# Designing a nanobody against a DUF503 protein

The target, a DUF503 domain-containing protein from unclassified Candidatus Omnitrophota: MIVGVLHVDLHLPFAQSLKDKRSVLKSLKDQLHNRFHIAVAEDDANVKWQRAALGIAALGGDRVTVERCFQQIVEWLDTNRFIELIRVEQEWR

The starting binder, a 121-residue nanobody: QVQLQESGGGLVQAGGSLRLSCAASRSLIDSNIMNWYRQPPGMQRELVATILRSGVISYADSVKGRFTISRDRARNTVYLQMNSLKPEDTGVYYCNAFRLPPGGPEPEDYWGQGTQVTVSS

In silico complex, binder last:
Amino acid sequence: MIVGVLHVDLHLPFAQSLKDKRSVLKSLKDQLHNRFHIAVAEDDANVKWQRAALGIAALGGDRVTVERCFQQIVEWLDTNRFIELIRVEQEWR
Amino acid sequence: QVQLQESGGGLVQAGGSLRLSCAASRSLIDSNIMNWYRQPPGMQRELVATILRSGVISYADSVKGRFTISRDRARNTVYLQMNSLKPEDTGVYYCNAFRLPPGGPEPEDYWGQGTQVTVSS
């Protein structure tokens, strides 16, 4: 049993307020849940509305399975027009 | 038909360097995440490095600071520069192109045949 965590730093180029940031992140977290079987949480204390960090956790039978899940998530995020990926890091537990 | 072809593997002393190349079709380079994986002897394949279509790069912890992935779109080639090589870096290195079609069925994977890297102490 393998647990992986994907750390993602985002730029939100169209957010003009903390309210905009919350709206974009809620939508993003909902879409991640609907499309992938993962847990997602905001992973920062940053108050800037054009920056955000997410932690995404996945459980699998082996590392290859979890890595494949993370590759799908990263590819999906990389094509999203409302966000820009800045940094992607994997952590294993 | 082979759409990805690795080269540049070989035998090298610990502390040495190698540069792996992955020749890919233009469509794969333009439309996919490009990855390097490795398979150590008797172990599962593991992800080593990723370069996104956007240019964002990530590395496995075991290779950070020693390995550099890069992409030359003009030459349809992805590279893995491996410095400060260790015996534990020994394995078959695979180039991989990965895409998740929108609303489609399965993810699309393309793999090369692999190139052997052997690091002697």

The site centres on a helical face of the target carrying Glu67, Arg68, Gln71, Gln72, Val74, Glu75 and Asp78, beside a strand running from Leu85 to Gln90. Numbering is sequential along each chain and follows no antibody scheme. Every structure and outcome here comes from computation, not from measurement.

Each mutant is built on the best design so far, the incumbent, and compared with it. Mutated residues always belong to the binder, and the residues they touch belong to the target.

## 1. L100M

Q: Leu100, in CDR3, rests against target Gln72 and Glu75. What would you expect from L100M?

A: Expect stronger binding, probably, so this becomes the incumbent. Met100 keeps both contacts and adds a backbone hydrogen bond to Glu75, while binder Leu47 and Arg53 gain packing. A backbone bond needs no particular side chain, so the benefit may lie in how the loop settles.

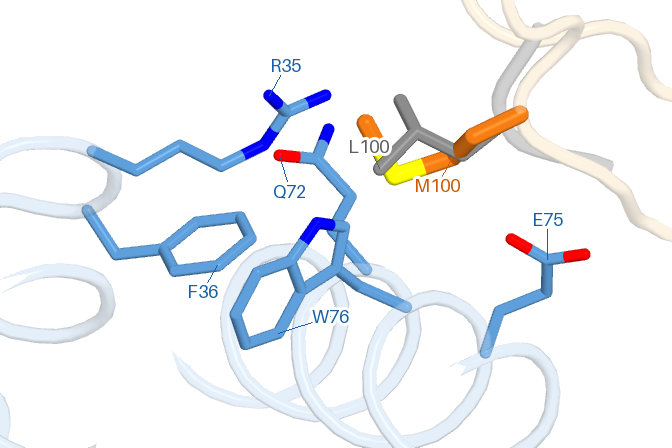
L100M near target Gln72, Glu75 and Trp76, with the old side chain gray, the new one orange and target residues blue. Dashes in these pictures mark polar contacts in a single prediction; a bond that most other predictions lack is treated as absent in the text.

## 2. R53Q+S58N+R99E

Q: In CDR2, Arg53 forms salt bridges with target Glu75 and Asp78, and Ser58 grazes Val88. Arg99, in CDR3, brushes Glu75. What is the outcome of R53Q+S58N+R99E?

A: A large predicted reduction in binding, with no reliable pose. Removing positive charges and adding a negative one plausibly suits this acidic patch poorly, though no mutation is isolated.

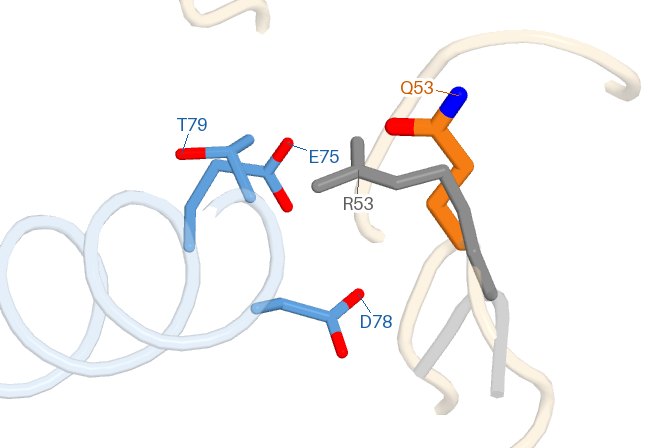
R53Q beside target Glu75, Asp78 and Thr79.

## 3. I33Q+L52M+D109L

Q: Ile33 (CDR1) touches target Glu75, Leu52 (CDR2) lies against Val74 and Asp78, and Asp109 (CDR3) pairs with Arg68. Does I33Q+L52M+D109L leave binding increased, decreased or unchanged?

A: Sharply decreased in the prediction, and the binder cannot be placed with confidence. Leucine cannot keep the salt bridge to Arg68, and the other mutations may disturb packing.

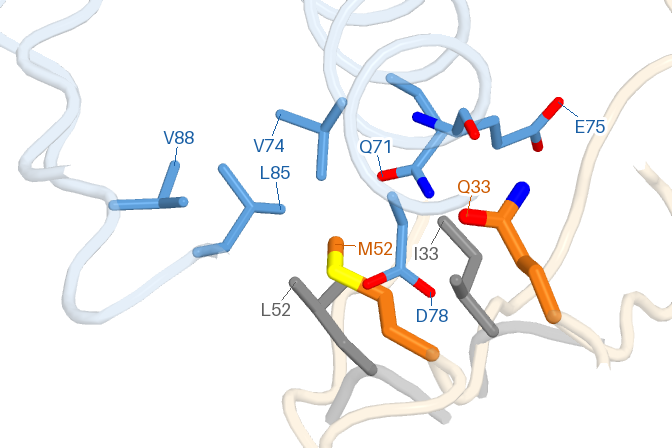
L52M and I33Q near target Val74, Glu75 and Asp78.

## 4. S58N+F98Y+D109T

Q: Phe98, in CDR3, spans target Arg68, Gln71, Gln72 and Glu75, while Ser58 skims Val88 and Asp109 pairs with Arg68. Should S58N+F98Y+D109T bind worse than the incumbent?

A: Yes, it is predicted to bind far worse. No dependable complex emerges. The lost charge and an extra hydroxyl against the helix are both suspects.

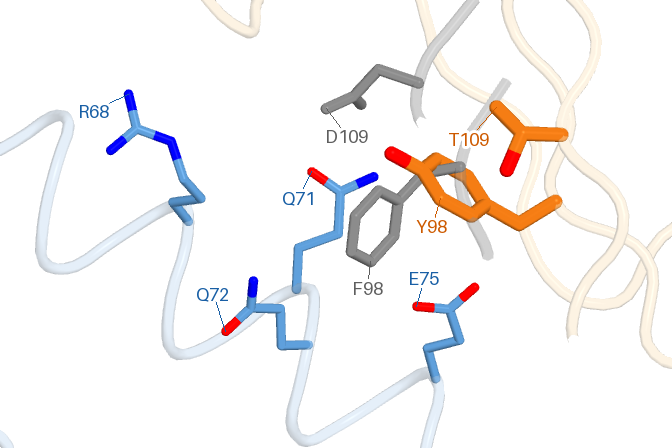
F98Y and D109T with target Arg68, Gln71, Gln72 and Glu75.

## 5. V56I

Q: Val56, in CDR2, sits on target Leu85 and Ile86. What would you expect from V56I?

A: Expect much weaker binding. Ile56 touches the same residues, but binder Arg53 loses its salt bridge to target Asp78, and framework Gln44 and Leu47 lose their packing. The extra carbon may nudge the whole binder out of position.

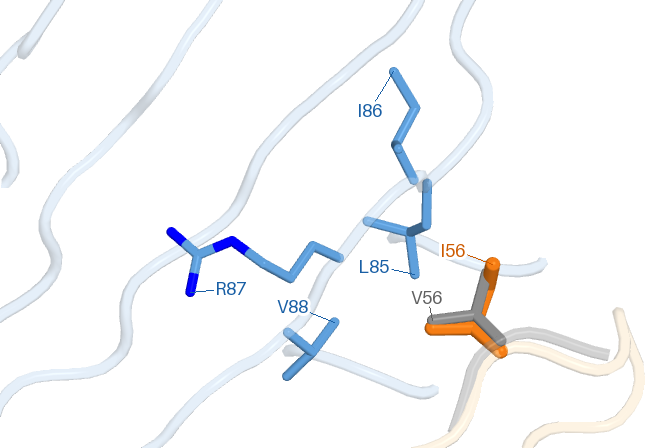
V56I against target Leu85 through Val88.

## 6. I33L

Q: Ile33 leans on target Glu75. What is the outcome of I33L?

A: A large reduction in predicted binding, without a trustworthy pose. Moving a methyl branch may alter the fit in this background, but the contacts do not explain so big an effect.

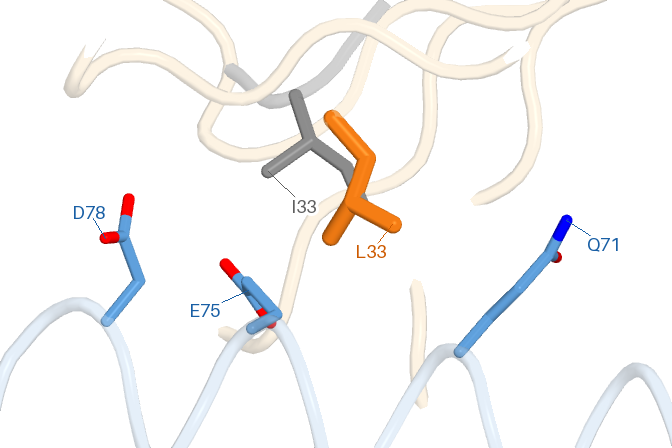
I33L near target Gln71, Glu75 and Asp78.

## 7. L52A

Q: Leu52 covers target Val74 and Asp78. Is binding increased, decreased or unchanged by L52A?

A: Greatly decreased, as modelled, with no settled placement. Alanine is probably too short to cover the hydrophobic Val74.

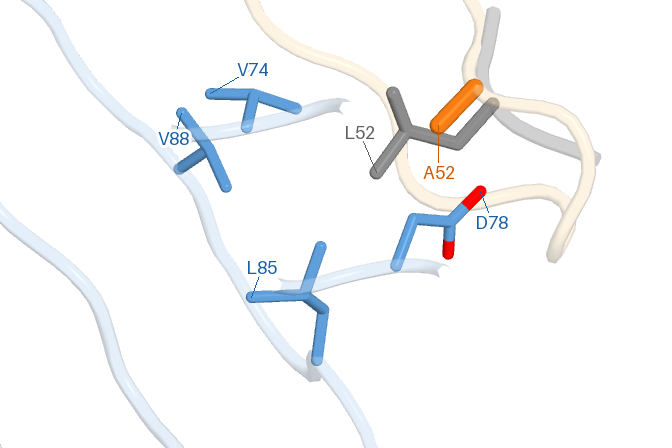
L52A with target Val74, Asp78, Leu85 and Val88.

## 8. I33A+L52V+M100L

Q: Ile33 meets target Glu75, Leu52 meets Val74 and Asp78, and Met100 meets Gln72 and Glu75. Should I33A+L52V+M100L bind worse?

A: Yes, far worse by prediction, and its pose is uncertain. The starting design docks with Leu100, so suspicion falls on the two shortened side chains, which may leave a gap over the helix.

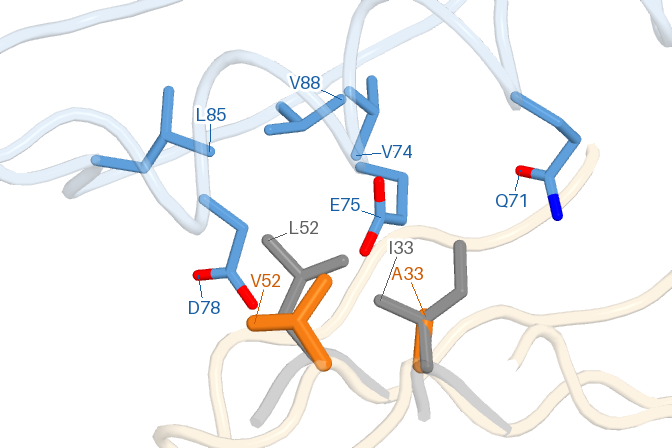
L52V and I33A, overlaid on the incumbent's pose, near target Val74, Glu75 and Asp78.

## 9. R99E+P107R

Q: In CDR3, Arg99 just reaches target Glu75 and Pro107 rests on Gln72. What would you expect from R99E+P107R?

A: Expect weaker binding, likely. Arg107 forms a salt bridge with Glu75, while Glu99 makes no lasting contact. The pose shifts: binder Asn35 gains a hydrogen bond to target Glu75, but binder Arg53 loses its packing and hydrogen bond there. The new contacts apparently do not repay the rearrangement.

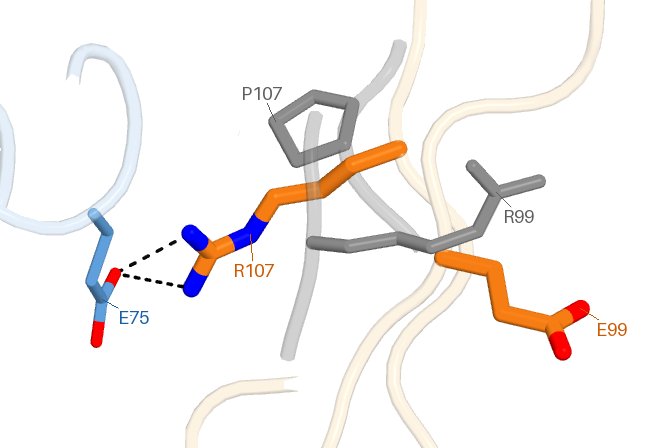
P107R and R99E near target Glu75, with the incumbent overlaid on the mutant's pose.

## 10. I33L+S58Y

Q: Ile33 contacts target Glu75, and Ser58 lightly touches Val88. What is the outcome of I33L+S58Y?

A: A predicted improvement, and both mutations are carried forward. Leu33 still meets Glu75. Tyr58 hydrogen-bonds to Gln71 and lies against Val74, Val88 and Gln90, and binder Tyr37 gains a hydrogen bond to target Arg68. Since I33L alone fares badly, the credit points to tyrosine, whose long ring can span helix and strand as serine cannot.

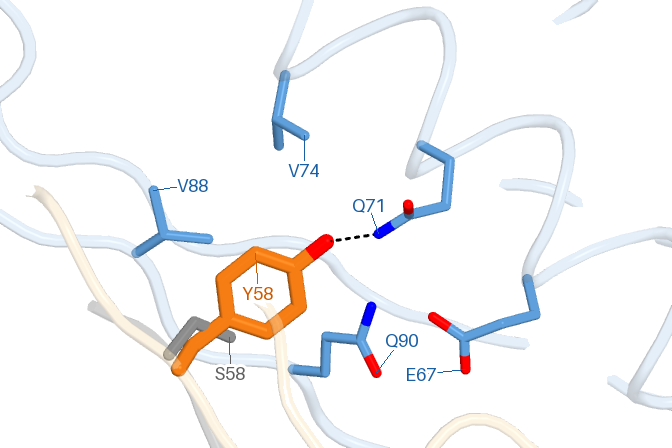
S58Y among target Gln71, Val74, Val88 and Gln90.

## 11. F98L

Q: Phe98 lies across target Arg68, Gln71, Gln72 and Glu75. Would you class binding after F98L as increased, decreased or unchanged?

A: Decreased, according to the prediction. Leu98 keeps only Gln71. Binder Asn96 gains a hydrogen bond to target Arg68, and some packing appears elsewhere, but in this background these seem not to replace the ring's coverage.

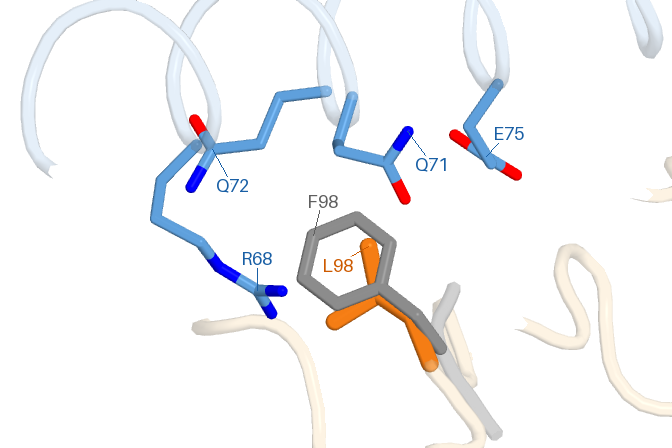
F98L beside target Arg68, Gln71, Gln72 and Glu75.

## 12. N35S+F98D+P107L

Q: Asn35, in CDR1, hydrogen-bonds to target Gln71, Phe98 covers the helix around it, and Pro107 grazes Gln72. Should N35S+F98D+P107L bind worse?

A: Yes, it is expected to bind far worse, and no convincing pose appears. Serine may fall short of Gln71, and Asp98 would put a negative charge near Glu75, but the effects cannot be separated.

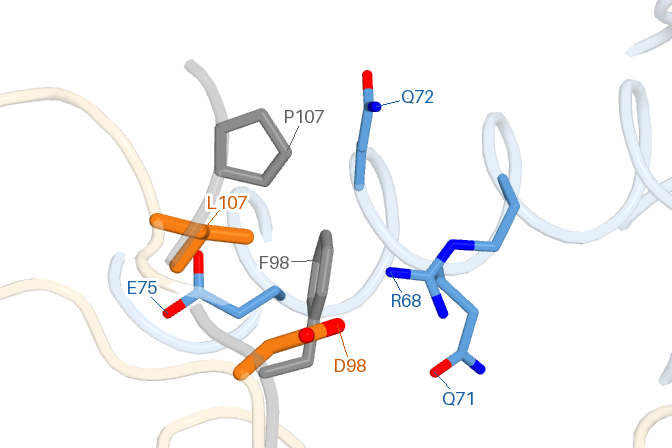
F98D and P107L, overlaid on the incumbent's pose, with target Arg68, Gln71, Gln72 and Glu75.

## 13. Y58S+F98L+M100L

Q: Tyr58 links target Gln71 and Val74 with Val88 and Gln90, while Phe98 and Met100 both touch Gln72 and Glu75. What would you expect from Y58S+F98L+M100L?

A: Expect much weaker binding, with no reliable docking. Losing both aromatic rings probably strips away too much packing.

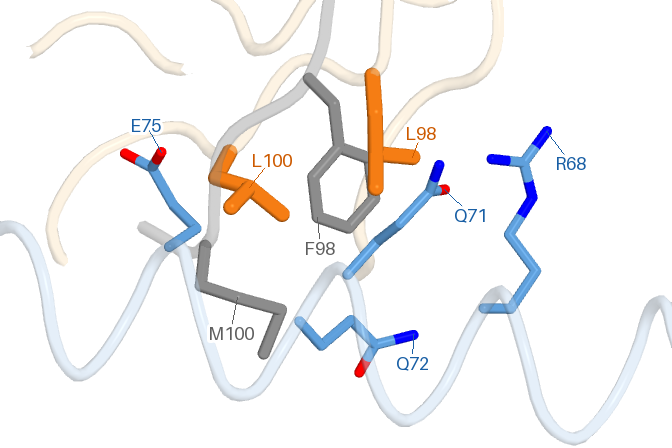
F98L and M100L near target Arg68, Gln71, Gln72 and Glu75.

## 14. L33A+L52A

Q: Leu33 rests on target Glu75, and Leu52 on Val74 and Asp78. What is the outcome of L33A+L52A?

A: A steep predicted reduction, leaving the pose unresolved. As in mutants 7 and 8, short side chains seem unable to cover this part of the helix.

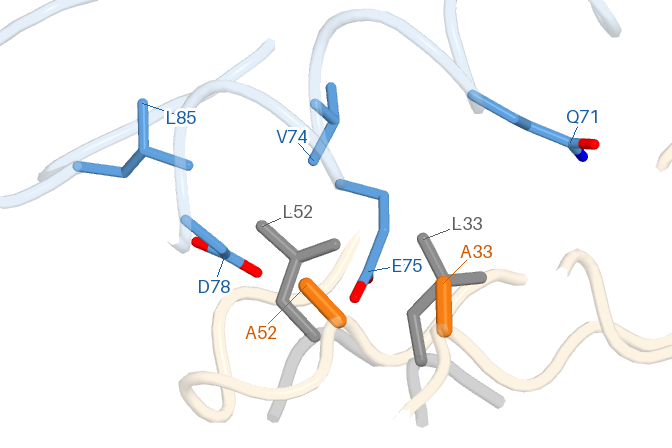
L52A and L33A beside target Val74, Glu75 and Asp78.

## 15. S54H+V56Y+R99K

Q: Ser54, in CDR2, hydrogen-bonds to target Asp78. Val56 touches Leu85, Ile86 and Val88, and Arg99 touches Glu75. Is binding increased, decreased or unchanged by S54H+V56Y+R99K?

A: Heavily decreased in the model, which finds no secure placement. Two bulky rings may crowd CDR2 where it approaches the target closely, consistent with V56I, though neither is tested alone.

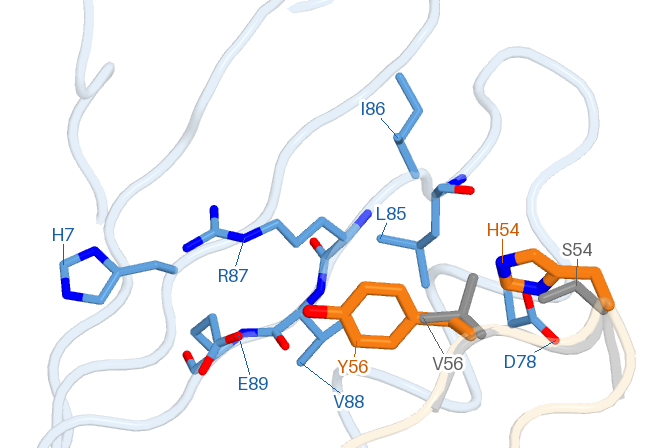
V56Y and S54H, overlaid on the incumbent's pose, near target Asp78 and Leu85 through Glu89.

## 16. L28I+F98L+M100L

Q: Leu28, in CDR1, has no stable target contact. Phe98 touches Arg68, Gln71, Gln72 and Glu75, sharing the last two with Met100. Should L28I+F98L+M100L bind worse?

A: No, it is predicted to bind better and becomes the incumbent. Leu98 touches Gln71 and Gln72, while Leu100 keeps methionine's contacts and adds Trp76. Binder Tyr37 and Asn96 gain hydrogen bonds to target Glu67 and Arg68, respectively.

F98L alone is unfavorable, so context matters. The two leucines may fit better as a pair, or Ile28, still without a lasting contact, may act indirectly. Mutant 13 has the same pair but lacks both Tyr58 and Ile28, so it cannot settle the matter.

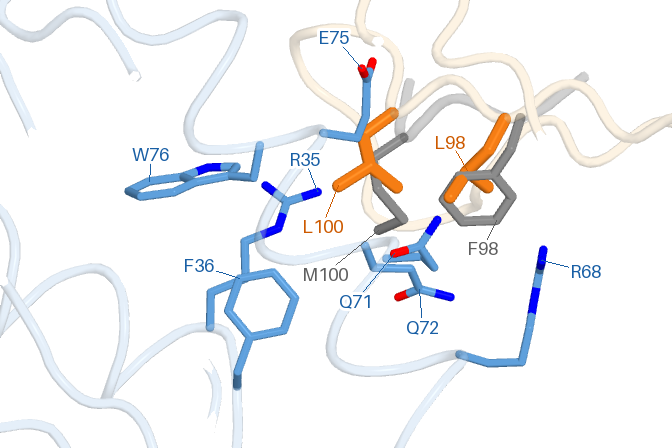
F98L and M100L with target Gln71, Gln72, Glu75 and Trp76.

## 17. V56Q+L98Y+L100G

Q: Val56 meets target Leu85 and Ile86, Leu98 meets Gln71 and Gln72, and Leu100 meets Gln72, Glu75 and Trp76. What would you expect from V56Q+L98Y+L100G?

A: Expect far weaker binding, with no credible pose. Glycine removes packing and may loosen CDR3, while glutamine and tyrosine add polar bulk. Any of these could contribute.

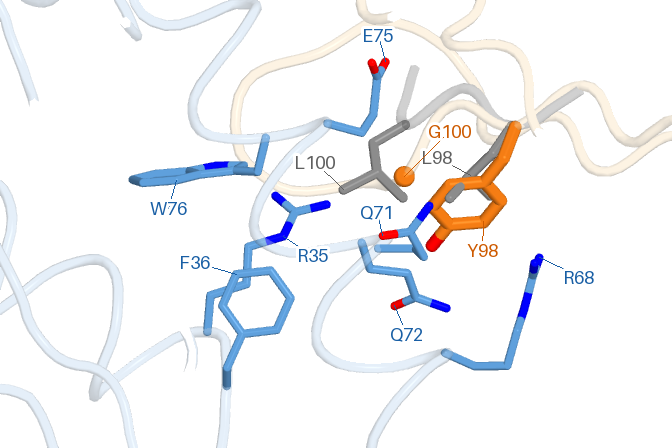
L98Y and L100G, overlaid on the incumbent's pose, near target Gln71, Gln72, Glu75 and Trp76.

## 18. D109Y

Q: Asp109 forms a salt bridge with target Arg68. What is the outcome of D109Y?

A: A large reduction in computed binding, and the placement becomes uncertain. Either the missing charge or the added bulk could be responsible.

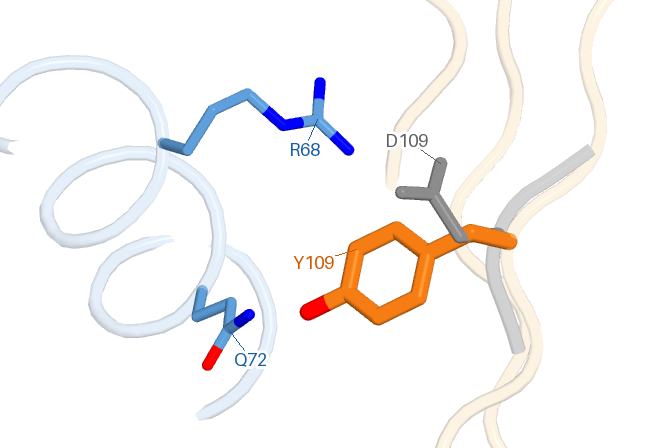
D109Y, overlaid on the incumbent's pose, beside target Arg68 and Gln72.

## 19. D109S

Q: Take the same Asp109, paired with target Arg68. Does D109S leave binding increased, decreased or unchanged?

A: Strongly decreased in the prediction, again without a dependable pose. A small polar residue fails as the large aromatic does, which suggests that the negative charge is what matters.

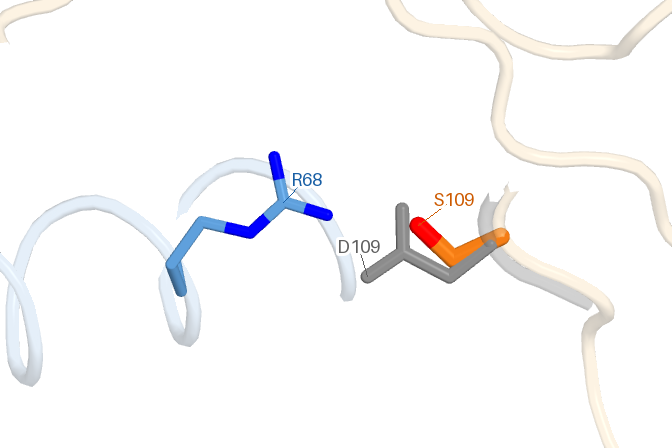
D109S, overlaid on the incumbent's pose, beside target Arg68.

## What this target wants

The best design overall is mutant 16: QVQLQESGGGLVQAGGSLRLSCAASRSIIDSNLMNWYRQPPGMQRELVATILRSGVIYYADSVKGRFTISRDRARNTVYLQMNSLKPEDTGVYYCNALRLPPGGPEPEDYWGQGTQVTVSS

It differs from the start by L28I+I33L+S58Y+F98L, with position 100 back at leucine. It is predicted to bind far better than the start, and its modelled interface is confident.

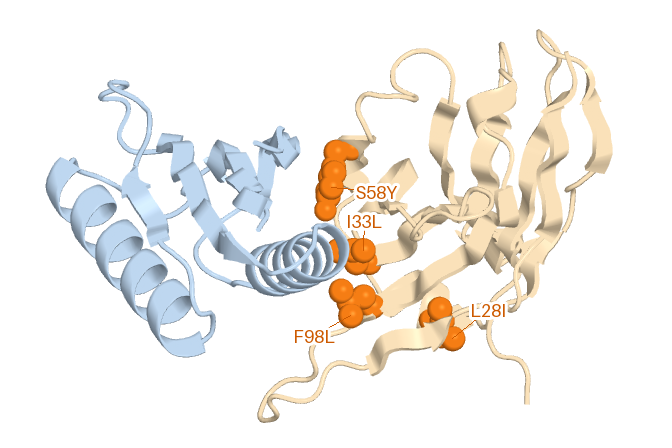
The final complex, with the target pale blue, the binder pale orange and side chains that differ from the start as orange spheres.

The predictions favor a binder with tyrosine at 58, hydrogen-bonding to target Gln71 while reaching across to the strand, and aspartate at 109, opposite target Arg68. Over the helix they favor substantial nonpolar side chains: leucine at 52, leucine at 33 when Tyr58 accompanies it, and Leu98 with Leu100, a pairing that succeeds alongside Ile28 and Tyr58.

Close to the strand, they favor keeping binder Val56 compact and Ser54 bonded to target Asp78. Binder Asn35 and Thr50 also hydrogen-bond to target Gln71, and binder Tyr37 and Asn96 to target Arg68, though none of these is tested alone.

The predictions argue against shortening 52, enlarging 56 or removing the charge at 109, and less directly against placing acidic residues near target Glu75. They also favor judging mutations in combination, since I33L and F98L each lose alone yet both belong to the best design.